The binder covers a largely nonpolar surface on a type-4 uracil-DNA glycosylase from Ferrovum. Part of this surface is formed by the target's N-terminal helix and the loop that follows it, and part by helices from later in the chain. The binder is a 72-residue miniprotein of helices and strands. All structures and effects on binding described here are computed, not measured.

Target sequence: MHTQEACWRELGLWPLWIPRANPLPALPETLSPARKEGESRSIPTPPPVLPDLPVTGDLRQQVASCTRCALHEQRKQAVFGLIHPGSPWMFIGEGPGAEEDARGLPFVGPAGRVLDAMLTALGLERGPQVSIANVVKCRPPHNRTPSDPECATCLPFLRQQIAQVQPRILVLLGKVAARTLLDTPLSMAQLRSTTHLFEGIPTVVTWHPAYLLRTPAEKAGTWADLCGARRLLTEPAQSGSHPQTTPE

Starting binder sequence: QSVSEYTEEELALAVARVLVRNRRVRDFLRRTRREGVERLRMTIIPLDEPGRFDVLLLADNGDHAFKTVRLN

Co-folded model of the target and the binder:
Amino acid sequence: MHTQEACWRELGLWPLWIPRANPLPALPETLSPARKEGESRSIPTPPPVLPDLPVTGDLRQQVASCTRCALHEQRKQAVFGLIHPGSPWMFIGEGPGAEEDARGLPFVGPAGRVLDAMLTALGLERGPQVSIANVVKCRPPHNRTPSDPECATCLPFLRQQIAQVQPRILVLLGKVAARTLLDTPLSMAQLRSTTHLFEGIPTVVTWHPAYLLRTPAEKAGTWADLCGARRLLTEPAQSGSHPQTTPE
Amino acid sequence: QSVSEYTEEELALAVARVLVRNRRVRDFLRRTRREGVERLRMTIIPLDEPGRFDVLLLADNGDHAFKTVRLN
Repeated sequence: MHTQEACWRELGLWPLWIPRANPLPALPETLSPARKEGESRSIPTPPPVLPDLPVTGDLRQQVASCTRCALHEQRKQAVFGLIHPGSPWMFIGEGPGAEEDARGLPFVGPAGRVLDAMLTALGLERGPQVSIANVVKCRPPHNRTPSDPECATCLPFLRQQIAQVQPRILVLLGKVAARTLLDTPLSMAQLRSTTHLFEGIPTVVTWHPAYLLRTPAEKAGTWADLCGARRLLTEPAQSGSHPQTTPE
Repeated sequence: QSVSEYTEEELALAVARVLVRNRRVRDFLRRTRREGVERLRMTIIPLDEPGRFDVLLLADNGDHAFKTVRLN
């Protein structure tokens, strides 16, 4: 980097900030939710009051053992998600694929590599800044789209996860996530054209990363949608109750 | 030199040389400089096809760009 600053200036890209990891980030394999018991050692300074301890643990167990819909019958395991209470970002996908089902982690297949690359481009990575969950927690047979009843049956888990996280921005990845949470007949074009609210949380809809693998032409638009979400996060929260007349 | 043998810095420079030849990218760069942008993030994502990359640009004022490039 430092030895090539003069080249960057000659190309007109100075000043430039290039992320340290340009390839897709390695996925943490040890984030499996399967802990027999919680952390019994004293935690260095617990975070501020959370809704309930061990709320995530109880919900994780409920998801892991859930049989409320037929999707559980052929899963290898339920995929809870990567849930970090207090994370500003939360991304919502459709459901687990084969790799997610096998590993118990969300977005660890080819679509996950696309998502991780875009997180890196936003200056993010999986961890305390980013929670990731799917509408359905169980892999549908043959990776089919989950049905509306299956999504509705699983949705209460996701609502509790969103309440635990309390994100500042919610990103819905694809029509299944958008239809399920926003309960609307709008098209993807309509959904992507505006900012939504889910239980008071600014919400952006964009394409699912799996769709981008098949339709690369939509990658630029998805990047624009994510940059729009970032702008919402970096702006002061807007109260909708105070009308302001801007002089022009 | 084969693209698979580039260091991260060599890859970034090679991609940047192709990227700035694109008129829309040059217009983006001119716009960001006019608006006083001090930093630009460039993320280079290798694609399955060798020598092809997606390049995601994010300026500190929130302006952005996307371009797929091919080296060679």

In the starting model, the binder's first helix lies against target Trp8 and Leu11, and its first strand makes backbone hydrogen bonds with target Trp17. Its other strands cover target Trp223 and nearby residues. Each mutant carries a single replacement and is compared with the best design so far.

The first mutant changes leucine 40 to methionine. In the binder's first strand, Leu40 touches target Leu13 and Leu16 and shares backbone hydrogen bonds with Trp17. The replacement is predicted to weaken binding greatly, and the starting design is kept. No reliable complex emerges, so there are no new contacts to inspect. Methionine is also nonpolar, which suggests that its longer, unbranched shape is the difficulty.

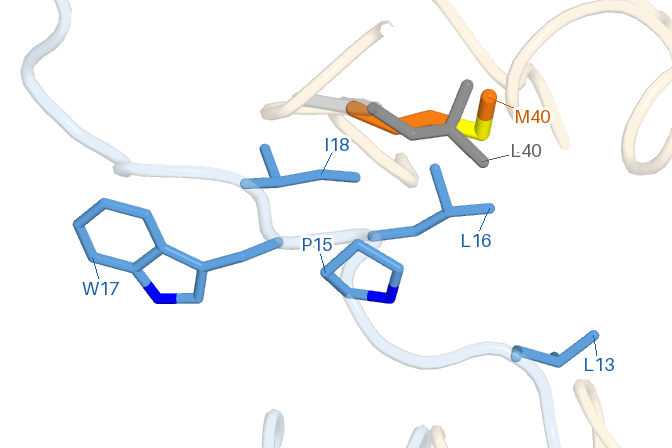
Leucine 40 to methionine near target Leu13, Leu16 and Trp17, with the old side chain in gray, the new one in orange and target residues in blue. The close-ups each come from a single predicted structure, whose polar contacts are dashed; the text goes by what most predictions agree on, which may be fewer bonds.

In the binder's first helix, Leu13 rests against target Cys7 and Trp8. Changing leucine 13 to lysine is predicted to be strongly deleterious, and the leucine stays. The binder cannot be placed on the target with any certainty. A charged amino group is probably costly to accommodate beside these nonpolar side chains.

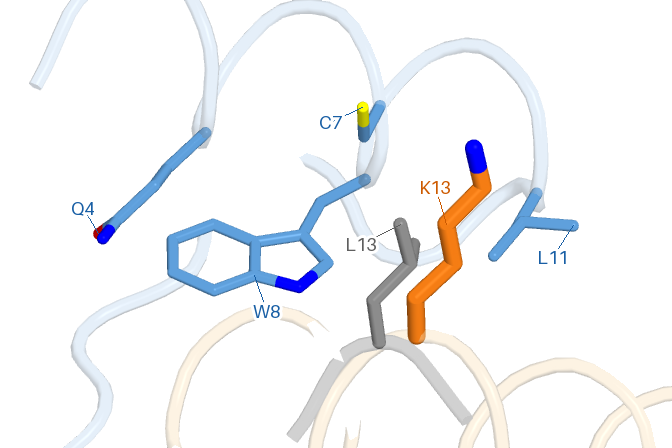
Leucine 13 to lysine, with target Gln4, Cys7, Trp8 and Leu11.

The next mutant changes leucine 40 to isoleucine, again replacing the strand residue that meets target Leu13, Leu16 and Trp17. This is predicted to improve binding, and the mutant becomes the best design so far. Ile40 only grazes target Leu16 and Trp17, and binder Met42 loses its contact with target Trp8, so the contacts do not explain the gain. Isoleucine branches at its β-carbon and may support the strand better than either leucine or methionine.

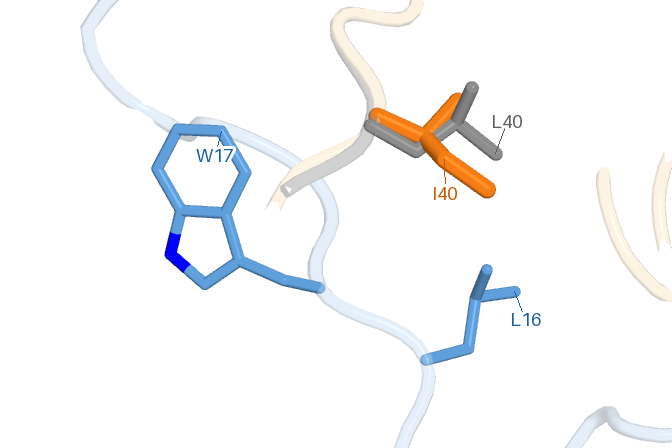
Leucine 40 to isoleucine beside target Leu16 and Trp17, with the old binder superimposed on the new pose.

Thr32, in the binder's second helix, has no persistent contact with the target. Replacement of threonine 32 with alanine is predicted to be neutral and is not retained. The binder settles differently, but the alanine likewise stays clear of the target, which probably accounts for the lack of effect.

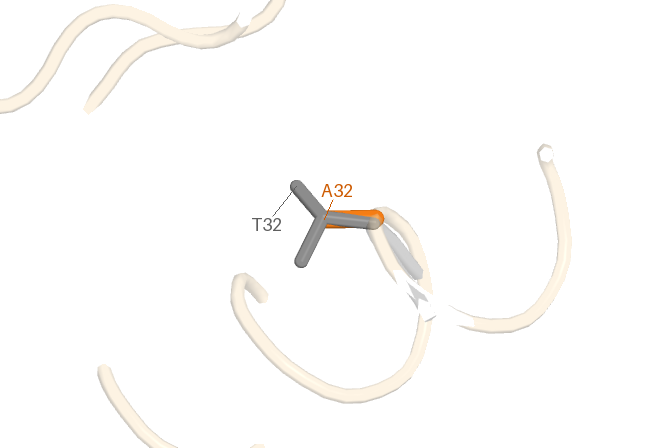
Threonine 32 to alanine, with the old binder superimposed on the new pose and no target residue near enough to draw.

In the binder's third strand, His64 lies against target Ala224 and Cys227. Changing histidine 64 to proline is predicted to impair binding, so the histidine remains. Proline touches the same residues, but the binder moves. Binder Leu58 trades target Trp223 for Cys227, and binder Arg39 leaves target Trp17. Binder Asp63 gains a salt bridge to target Arg231, and binder Arg41 a hydrogen bond to the backbone of target Ala121. In this design, the lost tryptophan contacts may outweigh the gains.

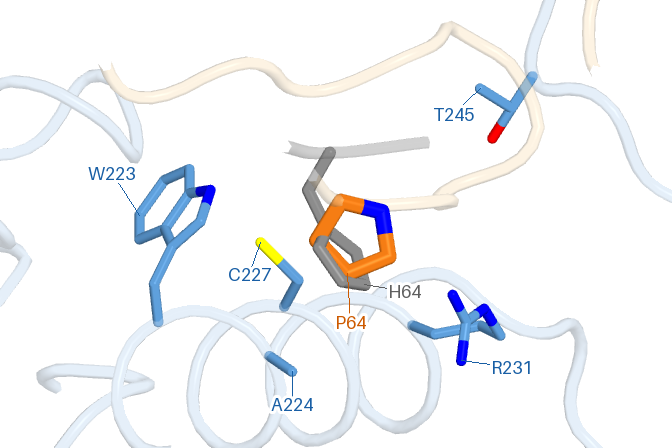
Histidine 64 to proline, with target Trp223, Ala224, Cys227 and Arg231.

Leu56 projects from the binder's second strand toward target Ala121 and Trp223. A change of leucine 56 to phenylalanine is predicted to strengthen binding. This mutant, carrying both Ile40 and Phe56, becomes the best design so far. The ring keeps the leucine's partners and also reaches target Met118, while a repositioning of the binder brings its Thr43 against target Thr120. The larger aromatic side chain probably fills the nonpolar space between the target's helices more completely.

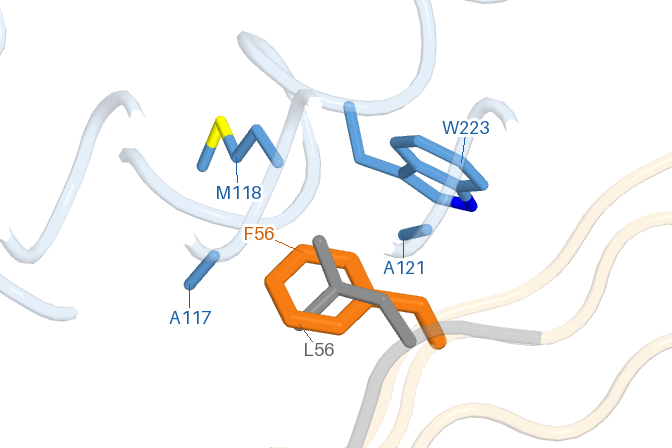
Leucine 56 to phenylalanine among target Ala117, Met118, Ala121 and Trp223.

The same replacement in the binder's second helix, leucine 29 to phenylalanine, alters a residue that touches target Leu11 and Leu13. It is predicted to be neutral and is not carried forward. Phe29 keeps only target Leu13, while binder Arg41 gains contact with target Pro19. Here the extra bulk seems to find no additional surface to cover.

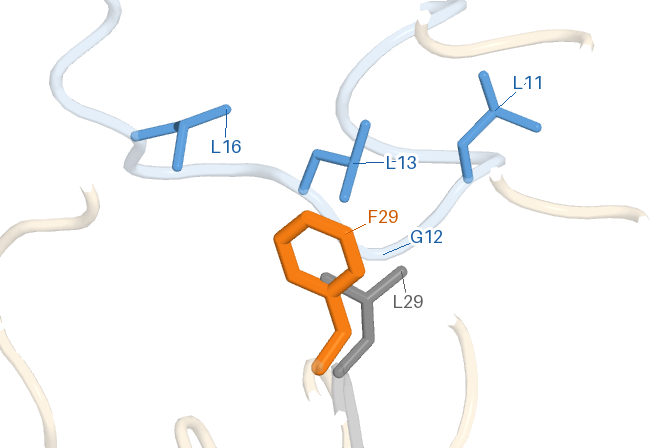
Leucine 29 to phenylalanine, with target Leu11, Gly12, Leu13 and Leu16.

Glu8, in the binder's first helix, lies against target Arg20. Changing glutamate 8 to methionine is predicted to be harmless but no improvement, and glutamate is kept. The methionine merely brushes target Leu24, suggesting that the contact with Arg20 contributes little.

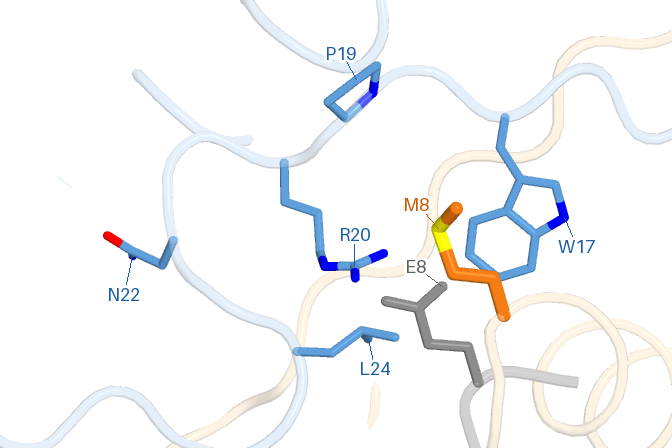
Glutamate 8 to methionine near target Arg20 and Leu24.

Histidine 64 to proline is now tested in the design containing Phe56, where His64 touches target Trp223 as well as Ala224 and Cys227. This time the replacement is predicted to be neutral, and it is not adopted. Pro64 contacts only Ala224 and Cys227. Binder Leu58 adds target Cys227 without giving up Trp223, and binder Arg41 meets target Pro19. Phe56 may anchor the sheet well enough to tolerate proline, which lacks a backbone NH and generally suits strands poorly.

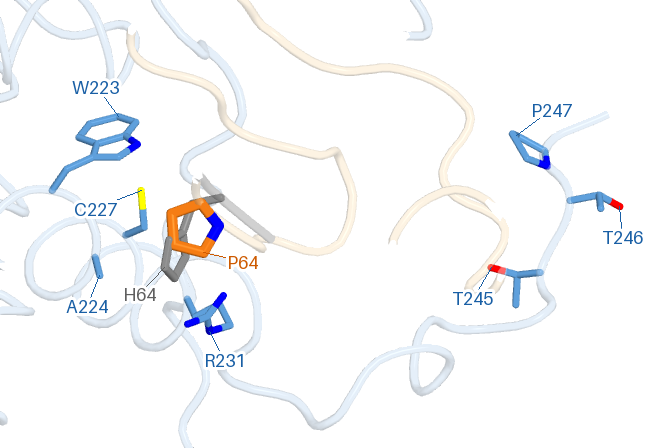
Histidine 64 to proline in the Phe56 design, with target Trp223, Ala224, Cys227 and Arg231.

Valine 3 to glutamine alters a loop residue near the binder's N-terminus that has no lasting hold on the target. Predicted binding is essentially unchanged, and valine stays. The glutamine finds no partner either, so polarity here appears to matter little.

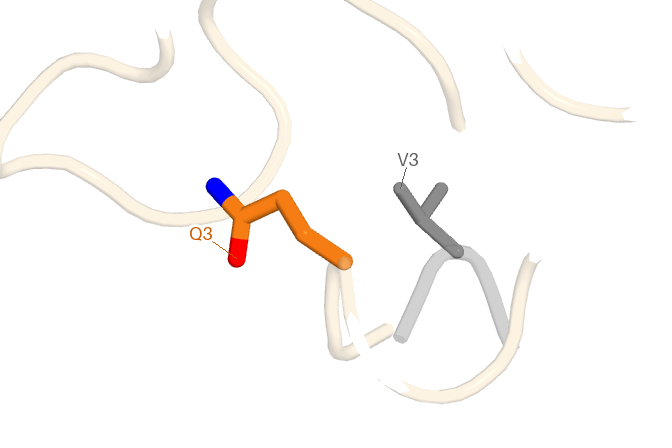
Valine 3 to glutamine, with the old binder superimposed on the new pose and no target residue within drawing range.

In the best design so far, Arg41 of the first strand touches target Leu24. The mutant changing arginine 41 to histidine is predicted to bind about equally well and is set aside. His41 contacts target Ile18 instead, and the binder rearranges. Its Ala12, Ala16 and Arg17 gain target Pro19, Leu13 and Leu11, respectively, while its Val20 and Leu29 lose their contacts with the target's leucines. These gains and losses may cancel.

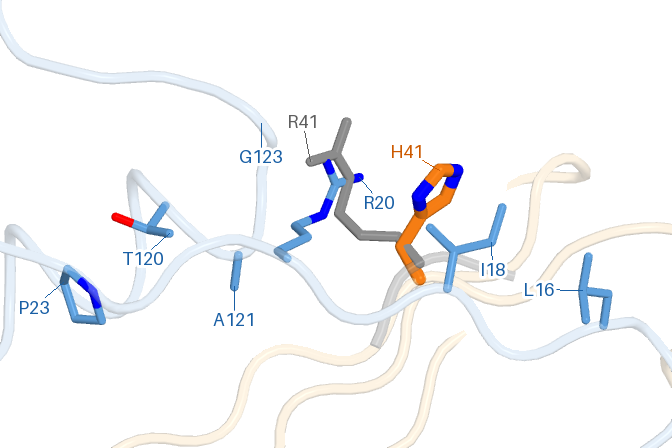
Arginine 41 to histidine, with target Leu16, Ile18, Arg20 and Ala121.

Arg24, in the binder's second helix, makes no regular contact with the target. Changing arginine 24 to serine is predicted to be neutral, and the arginine is kept. Serine is equally uninvolved, although binder Arg41 picks up target Pro19. The interface apparently does not depend on this positive charge.

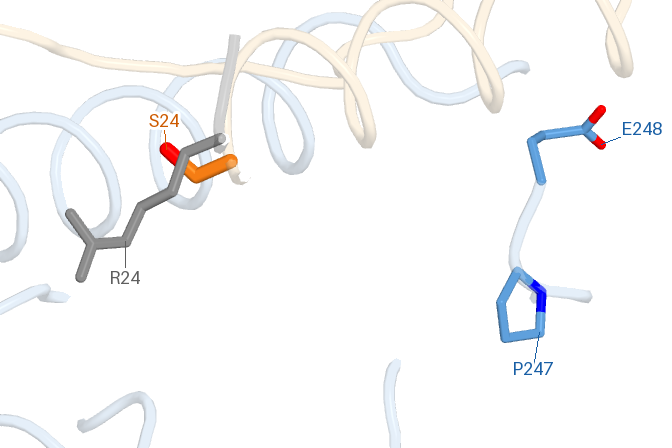
Arginine 24 to serine, with target Pro247 and Glu248.

Met42, in the binder's first strand, now has only marginal contact with target Ile18 and Pro19. Replacing methionine 42 with tyrosine is predicted neither to strengthen nor to weaken binding, so methionine remains. Tyr42 lies against target Trp17, Ile18 and Pro19 and forms backbone hydrogen bonds with Ile18 and Arg20. As the binder moves, its Ala16 and Leu19 gain contacts with the same target loop, but its Val20 and Leu29 come away from the target's leucines. A richer local fit seems to be offset by losses elsewhere.

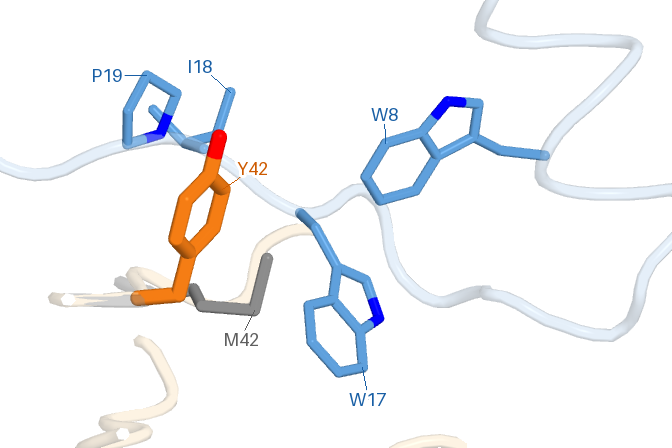
Methionine 42 to tyrosine, with target Trp8, Trp17, Ile18 and Pro19.

Glutamate 35 to alanine removes a charge from the binder's second helix, at a position without a consistent target partner. The replacement is predicted to be harmless, but it offers no gain and is dropped. Alanine also makes no lasting contact, as expected for a position outside the interface.

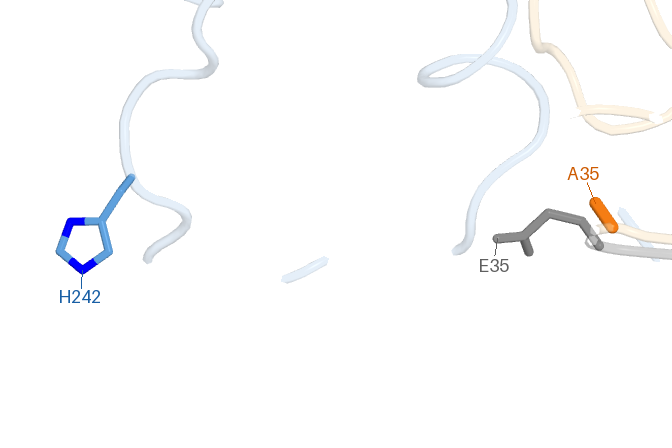
Glutamate 35 to alanine, with target His242.

Glu9, in the binder's first helix, forms a hydrogen bond to the backbone of target Met1 in the starting model but has no stable contact in the best design so far. Reversing its charge, glutamate 9 to arginine, is predicted to be neutral, and glutamate is retained. The binder changes position, yet the arginine gains no partner, which probably explains why the charge makes little difference.

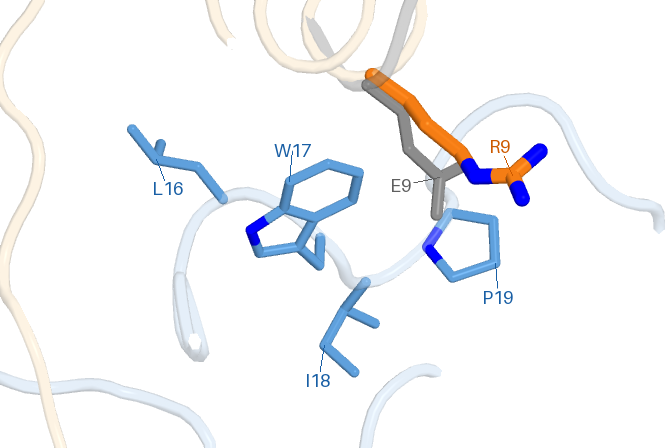
Glutamate 9 to arginine near target Leu16, Trp17, Ile18 and Pro19, with the old binder superimposed on the new pose.

The best design overall combines leucine 40 to isoleucine with leucine 56 to phenylalanine. It is predicted to bind far better than the starting design, and its interface is modelled with confidence.

Final binder sequence: QSVSEYTEEELALAVARVLVRNRRVRDFLRRTRREGVERIRMTIIPLDEPGRFDVFLLADNGDHAFKTVRLN

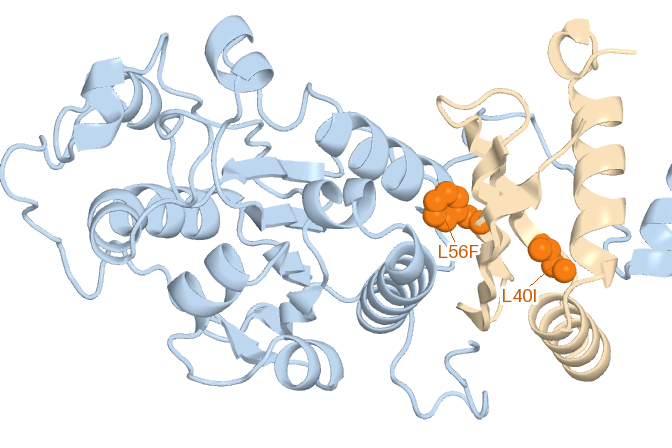
The final complex, with the target in pale blue, the binder in pale orange and the side chains that differ from the start as orange spheres.

For this target, the predictions favor a sheet that covers Trp223 and its neighbors with large, mostly nonpolar side chains. Binder Phe56 spans target Met118, Ala121 and Trp223, and binder Leu58, His64 and Phe66 also surround the tryptophan. Binder Asp54 supplies a salt bridge to target Lys219, while the backbone at binder positions 57, 62 and 65 forms hydrogen bonds to target Trp223 or Arg231. At the target's N-terminal end, the binder's nonpolar Ala16, Val20 and Leu29 cover Trp8, Leu11 and Leu13. Apart from positions 29, 56 and 64, these preferences rest on modelled contacts alone.

The predictions also favor isoleucine at binder position 40, and they argue strongly against methionine there and against lysine in place of binder Leu13. Proline at binder position 64 is at best tolerated. Replacements at binder positions away from the interface bring no predicted benefit, and neither do new contacts with the target's N-terminal loop that come at the expense of existing ones.